Reading a Charged, Tryptophan-Centred Surface: A Minibinder Worked Step by Step

A tryptophan at the surface is a rare offer: a broad, mostly nonpolar ring system that a binder can cover. The target here, a possible transcriptional regulatory protein from Bacteria, presents one amid many arginines. No laboratory measurement stands behind what follows; the structures are modelled, and each effect is called from a structure prediction model's rating of the interface.

Target sequence: MKGNTVTAEEVADLLLELARHLRRRTHPVRQGELTPEQFWLLKRLWLRGPLRIGELANELGITAGAATVACKRLERAGFVQRARGVGGDERVVVVDLTSEGRERLREWQARRRAFLVRLLETLGPDELATLYPLLARLLAAAEQEDTGADAPR
Starting binder sequence: MTKELWDLFDSSLSDEEKIEELEKIVKKLKESGELPEGQKIPYALFPNAEDVIIAVIALLEANQ

The predicted pose of the binder on its target:
Amino acid sequence: MKGNTVTAEEVADLLLELARHLRRRTHPVRQGELTPEQFWLLKRLWLRGPLRIGELANELGITAGAATVACKRLERAGFVQRARGVGGDERVVVVDLTSEGRERLREWQARRRAFLVRLLETLGPDELATLYPLLARLLAAAEQEDTGADAPR
Amino acid sequence: MTKELWDLFDSSLSDEEKIEELEKIVKKLKESGELPEGQKIPYALFPNAEDVIIAVIALLEANQ
Repeated sequence: MKGNTVTAEEVADLLLELARHLRRRTHPVRQGELTPEQFWLLKRLWLRGPLRIGELANELGITAGAATVACKRLERAGFVQRARGVGGDERVVVVDLTSEGRERLREWQARRRAFLVRLLETLGPDELATLYPLLARLLAAAEQEDTGADAPR
Repeated sequence: MTKELWDLFDSSLSDEEKIEELEKIVKKLKESGELPEGQKIPYALFPNAEDVIIAVIALLEANQ
């Protein structure tokens, strides 16, 4: 570090680099636990819920046949389920996460948190006590900007 | 090309910079025929650049 003060830009660079390390280190595709296809479909279902196969194909920019193949692979692996005839129409096939699929995504999130806890444990108790209120102030400021499109500050 | 996508995934670039570089890589993949010219890329579907990069890798593998 050069000079006698740390800038906001320097701190921002470190925080962003740490966040990217966390994402890379715990990403299930990078760790070999999921294929790119598996992650994509599971994450999409997690974020936006169940949907028809035709809608999935459209959102992903692939053919309906390719979407069907991808869903069958995940169903065989136990991560998703397909339901035909939803709402009484046999042409409708809806895909959703299974309990196993949801649990796998939760385990991935728990590992990210656990890794971050391990990193924070390299700090002493006094350092954590100093860090926590600073992070809380930043979080509060961030939440105020999310609501502050109309608010003066 | 897959290596270039993984190098981008692993890089320290911001989300915005990663998306900008990803767009250049996608253009090259379409020009080379590795992706169809009309291939839709789900830039808005995911909250971060790494997940969009994973989606492109999945599309590339599906077109092989």

The tryptophan is the target's W40. Around it lie K43 and L47, with P36 and F39 close by. A positive stretch holds R20, R23, R24 and R30, and a loop carries G61 and I62. The starting binder, 64 residues long, has three helices. Its helix 1 sets W6 and F9 against V29, R30 and neighbouring residues, while D10 pairs with R30. Its helix 3 brings E50 to R23 and D51 to H27 and K43, and lays I54, A55, A58 and L59 over the nonpolar ground. The loop before helix 3 adds P42, L45 and F46. This design is the first baseline. Each step edits the current baseline, which changes only when a variant is predicted to be better.

Step 1. The edits are F46L, E50K, L59Y and E61D. Here's my read on the set: probably a loss in affinity, and a large one by prediction. The baseline stays. In the binder's loop, F46 covers the target's W40 and K43; in helix 3, E50 forms a salt bridge with R23, L59 lies on W40, and E61 just reaches P36. The variant has no dependable modelled placement, so its new contacts cannot be read. One likely contributor is E50K, which would put a positive charge opposite the positive R23, but four edits arrive together and none can be blamed alone.

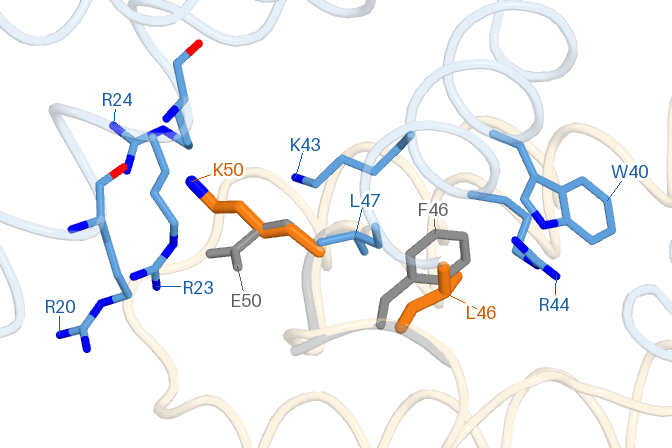
F46L and E50K (orange, old side chains gray) laid onto the earlier design's pose, near target residues (blue) including R23, W40 and K43. In every panel, a dashed line is a polar contact in that particular model; some don't hold up in repeat predictions, and the text doesn't count them.

Step 2. The edits are Q39N and N48Y, both in the loop before helix 3. The predicted binding outcome for the pair, with the baseline as the point of comparison, is a gain, and both edits are carried forward. The side chain at 39 hydrogen-bonds to the backbone of the target's G61 before and after, and residue 48 rests on R23 in both forms. Tyrosine offers R23 a larger, aromatic surface than asparagine, which may help. Elsewhere, the binder's K40 now meets E59 and L60, and the backbone of D10 bonds to R24. The two edits are not separated.

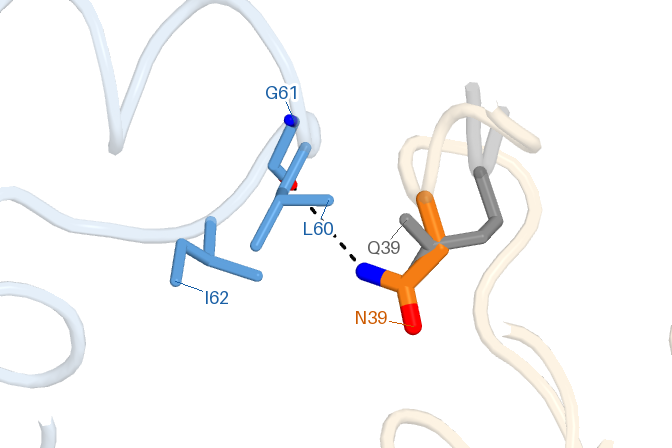
Q39N beside target residues L60, G61 and I62.

Step 3. The edits are E50M and D51L, neighbours in helix 3. Computationally, the binder carrying them binds far less favorably than the baseline, which is kept. E50 pairs with the target's R23, while D51 hydrogen-bonds to H27, touches F39 and forms a salt bridge with K43. The model gives no trustworthy position for the replacements. Both are uncharged, so the probable cost is the loss of two negative charges facing a positive surface. How much each contributes is unknown.

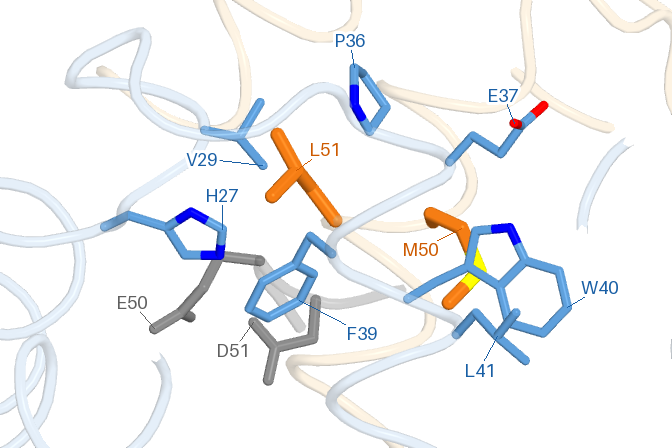
E50M and D51L laid onto the earlier design's pose, near target residues including H27, F39 and W40.

Step 4. The edits are S14Y, K18D, K40N and L45E. Introduced into the binder together, they give a predicted affinity that is badly compromised, and the baseline stands. S14 only grazes the target's R20. K18, in helix 2, sits near R24 with the same charge, so K18D might look attractive on paper. K40 reaches N58, E59, L60 and G61, and L45 lies against R44 and R48. The variant's own contacts are too uncertain to interpret. K40N does remove a positive charge from beside the negative E59, a plausible part of the loss, though the four edits cannot be told apart.

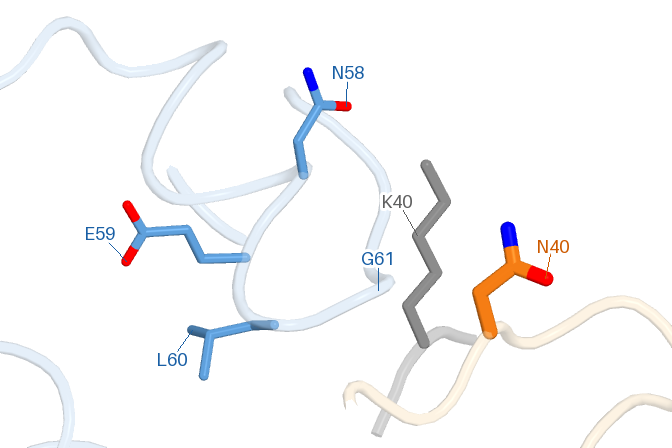
K40N near target residues N58, E59, L60 and G61.

Step 5. The edits are L13A, in the loop before helix 2, and A49P, at the start of helix 3. The predicted effect of the pair on binding is favorable, and both join the baseline. Residue 13 bonds to the target's R20 through its backbone, and that bond survives the smaller side chain. P49 just grazes R23, where A49 touched nothing steadily; E50 loses some packing against R23 but keeps its salt bridge. These small changes do not explain the gain.

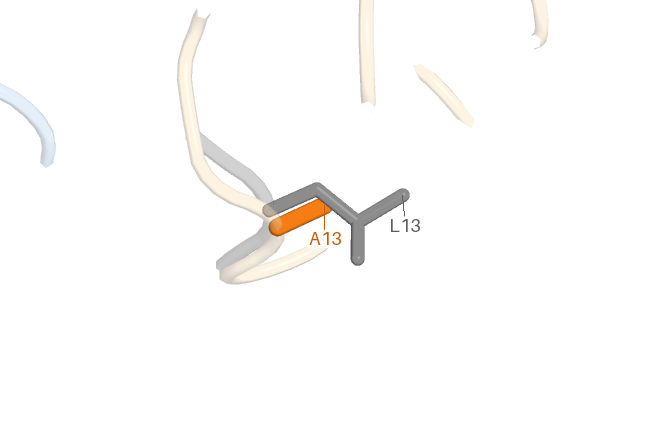
L13A, with no target residue close enough to be drawn.

Step 6. The edits are F46Q, Y48F, D51E and E61D. Grafting them onto the baseline greatly loosens its predicted grip on the target, so none is kept. F46 covers W40, K43 and L47 on the target; Y48 rests on R23; D51 serves H27, F39 and K43; E61 hardly meets P36. The new side chains cannot be placed with confidence. D51E and E61D preserve charge, whereas F46Q puts a polar group where a nonpolar ring met W40 and L47. That mismatch may matter, but the grouping leaves it unproven.

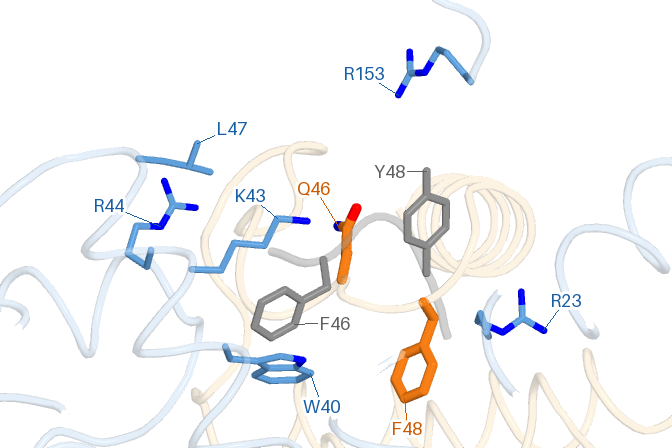
F46Q and Y48F near target residues including R23, W40, K43 and L47.

Step 7. The edits are S12N and F46L. Here's my read on the pair: probably a loss in affinity, a plain one by prediction, and the baseline is unchanged. In the loop after helix 1, S12 only brushes the target's R20 and R24, while N12 hydrogen-bonds to E17 and R24. At 46, phenylalanine covers W40, K43 and L47, but leucine keeps only K43. The smaller side chain's lost cover over W40 and L47 probably outweighs the new polar bonds.

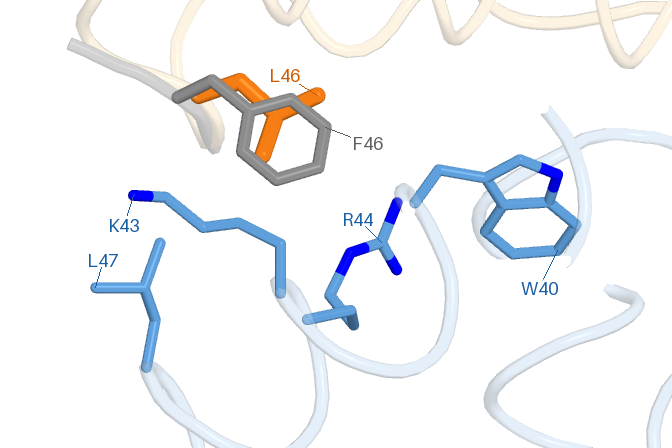
F46L near target residues W40, K43, R44 and L47.

Step 8. The edits are S12N and A44S. The predicted outcome, with the baseline as the point of comparison, is a wash, and neither edit is adopted. N12 again hydrogen-bonds to the target's E17 and R24, and also packs against E17. In the loop before helix 3, A44 had a marginal contact with R48 that S44 lacks. Added hydrogen bonds need not raise predicted affinity, perhaps because polar groups give up water to form them.

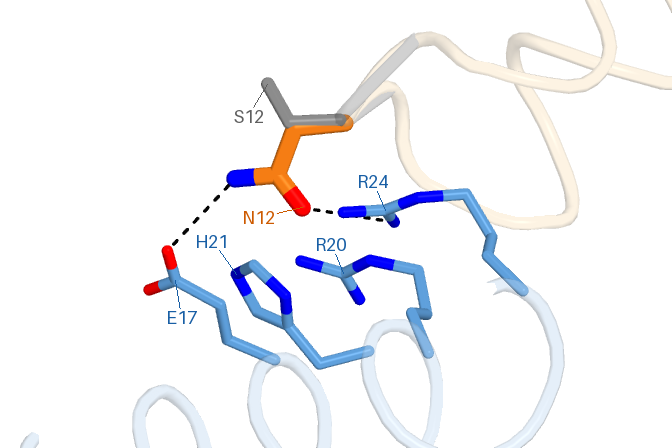
S12N near target residues E17, R20, H21 and R24.

Step 9. The edits are N39S, K40F, F46W and E50R. Computationally, the binder carrying all four binds much less favorably than the baseline, which remains in place. N39 bonds to the backbone of the target's G61, K40 spans N58 to G61, F46 covers W40, and E50 pairs with R23. No reliable arrangement emerges for the new side chains. E50R would set like charges against each other at R23, a reasonable suspect among four inseparable edits.

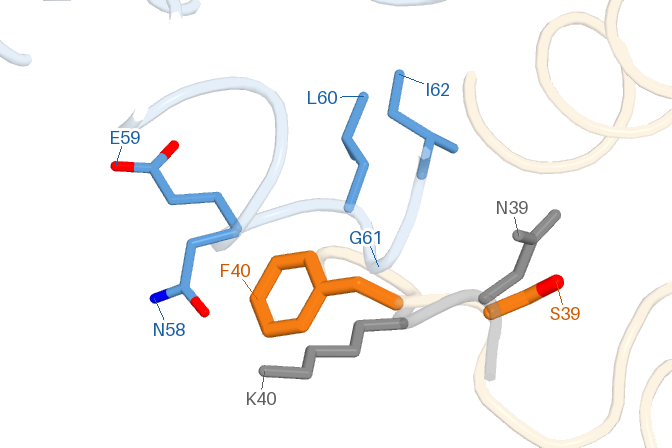
N39S and K40F laid onto the earlier design's pose, near target residues N58, E59, L60, G61 and I62.

Step 10. The edits are W6F, in helix 1, and Y48D, in the loop before helix 3. Introduced into the binder, they give a predicted affinity that is conserved, and the baseline is not replaced. F6 still packs on the target's V29 and R30, as W6 did. D48 still reaches R23 and adds a salt bridge, while E50 regains packing there. An aromatic ring at 6 and either an aromatic or an acid at 48 appear compatible with this surface, although the pair could hide opposing effects.

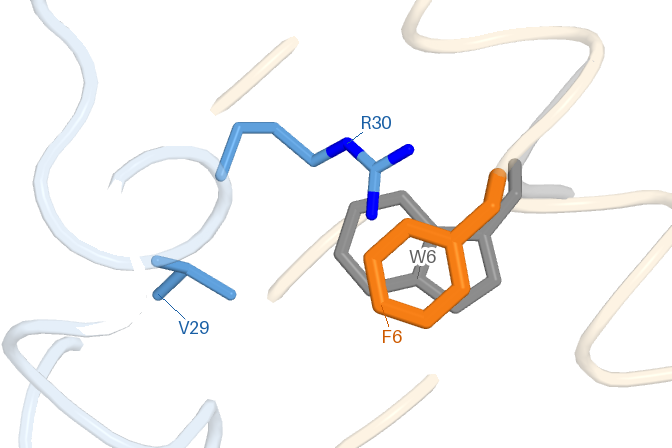
W6F near target residues V29 and R30.

Step 11. The edits are S12N, N39I, F46L and L59M. The predicted effect of the set on binding is favorable, and all four enter the baseline. N12 hydrogen-bonds to the target's E17 and R24. I39 trades a hydrogen bond for packing on G61. L46 this time holds both W40 and K43, and M59 lies on W40, where L59 had only grazed L60 and I62. P42 and L45 also close on W40, while K40 loses its contacts with N58, E59 and L60. Step 7 tried S12N and F46L alone on this same baseline and lost, so adding N39I and L59M turns the result around. Fuller nonpolar cover of W40 is the likely reason; which of those two matters more is open.

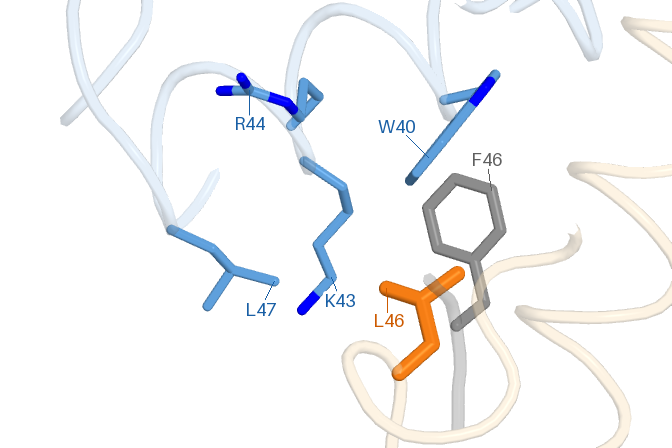
F46L near target residues W40, K43, R44 and L47.

Step 12. The edits are N12Y and A58F. Grafting them onto the baseline sharply loosens its predicted grip, and it stays as it was. Y12 packs on the target's H21 and R24 but gives up the hydrogen bonds to E17 and R24. In helix 3, F58 keeps A58's contacts with P36, E37 and W40 and adds L60. Nearby, S11 loses its backbone bond to R24, and E50 its packing there. More contact has not meant better binding; the larger side chains may crowd the fit.

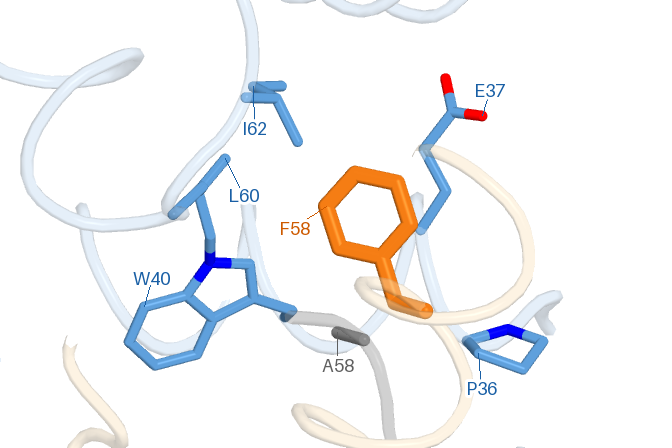
A58F near target residues P36, E37, W40, L60 and I62.

Step 13. The edits are T2K, in helix 1, and I25L, in helix 2. Here's my read on the pair: probably no real difference, as the prediction has it, and the baseline is retained. Neither position steadily touches the target before or after. That absence fits the flat result.

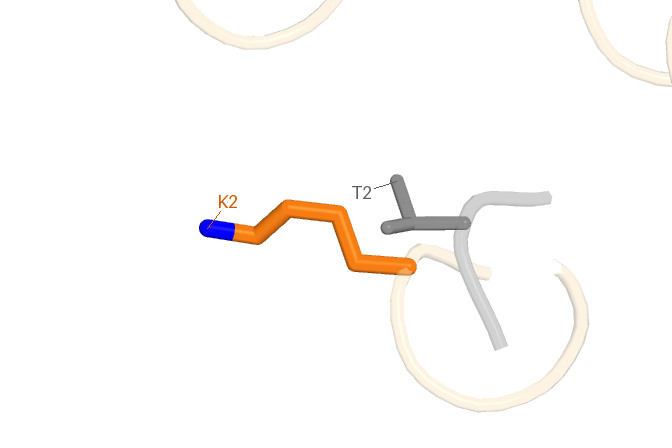
T2K, with no target residue close enough to be drawn.

Step 14. The edits are T2K and G38D. The predicted binding outcome, with the baseline as the point of comparison, is a loss, so the baseline holds. Neither residue meets the target in either form. M59 gains contact with L60, and N12 loses its packing on E17. Since T2K made no difference beside I25L, G38D, in the loop before helix 3, draws suspicion, but the contacts do not explain why.

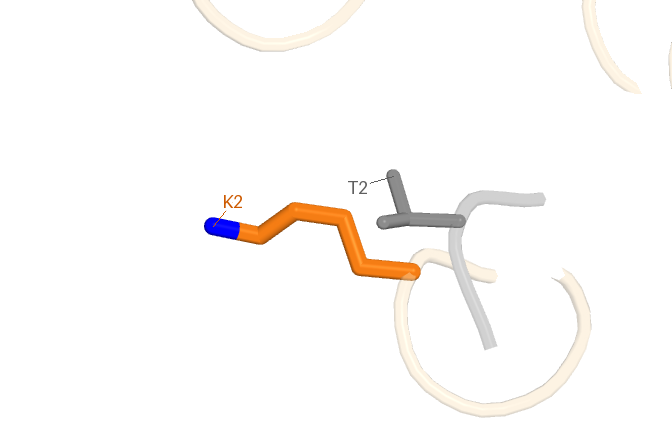
T2K, with no target residue close enough to be drawn.

Step 15. The edits are D10P and S14Q. Computationally, the binder carrying them binds far less favorably than the baseline, which is unchanged. D10, in helix 1, forms a salt bridge with the target's R30; S14 scarcely meets R20. The variant's pose is too unsure to read. Proline carries no charge to answer R30, which probably contributes, though S14Q is not ruled out.

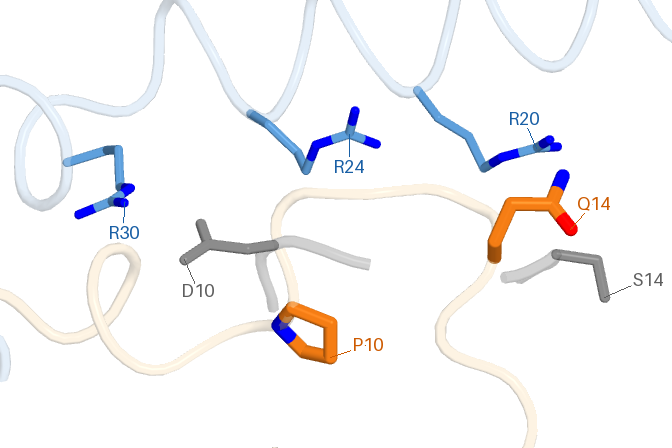
D10P and S14Q laid onto the earlier design's pose, near target residues R20, R24 and R30.

Step 16. The edits are P42V, L45Y, E50W and E61F. Introduced into the binder, they give a predicted affinity that is heavily compromised, and none is kept. P42 packs on the target's W40; L45 covers W40, L47 and R48; E50 pairs with R23 and touches R24; E61 scarcely meets P36. The model leaves the replacements without a clear position. E50W removes a negative charge from an arginine-rich spot, a likely cost, but again the edits are joined.

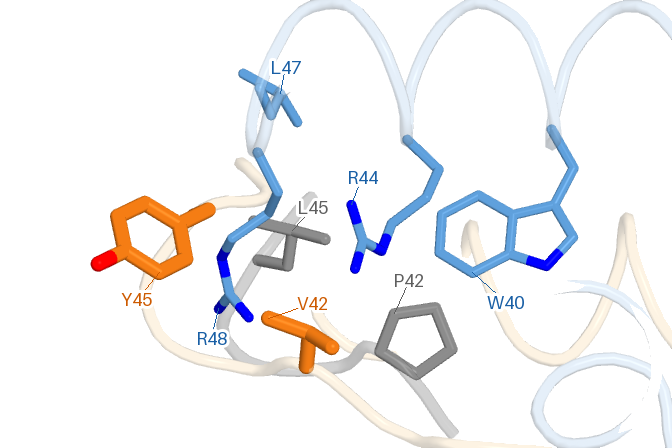
P42V and L45Y laid onto the earlier design's pose, near target residues W40, R44, L47 and R48.

The best design is therefore the baseline set at step 11, predicted to bind far better than the start. It differs by S12N, L13A, Q39I, F46L, N48Y, A49P and L59M.

Final binder sequence: MTKELWDLFDSNASDEEKIEELEKIVKKLKESGELPEGIKIPYALLPYPEDVIIAVIAMLEANQ

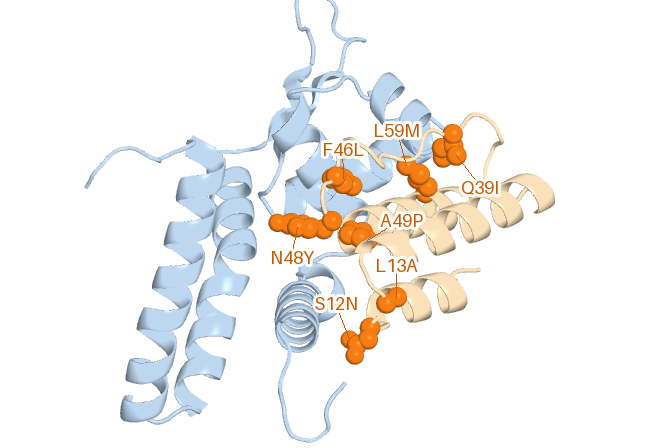
The whole final complex, target pale blue and binder pale orange, with the side chains that differ from the start as orange spheres.

What does this target want from a binder? The predictions favor nonpolar cover over W40, supplied by P42, L45, L46, A55, A58 and M59. Leucine at 46 is no improvement in itself: it loses in step 7 and succeeds only alongside N39I and L59M. At 58, small alanine is the safer choice, since the one larger replacement tried, together with N12Y, fares far worse.

The arginines call for acids. D10 faces R30, D15 faces R23, and E50 faces R23 and R24. Every set that replaces E50, whether with lysine, methionine, arginine or tryptophan, is predicted to lose heavily, though always in company. D51, which meets H27 and F39, also belongs to losing sets when changed, even to glutamate. Position 6 accepts either aromatic tried, and 48 seems tolerant so long as R23 is met.

Near G61, a nonpolar residue at 39 can stand in for a hydrogen bond within the right set. The predictions advise against putting positive charge opposite the arginines, stripping away the acids that answer them, or counting contacts as if each were a gain. Residues far from the interface also deserve care: T2 and I25 appear indifferent, but G38 may not be.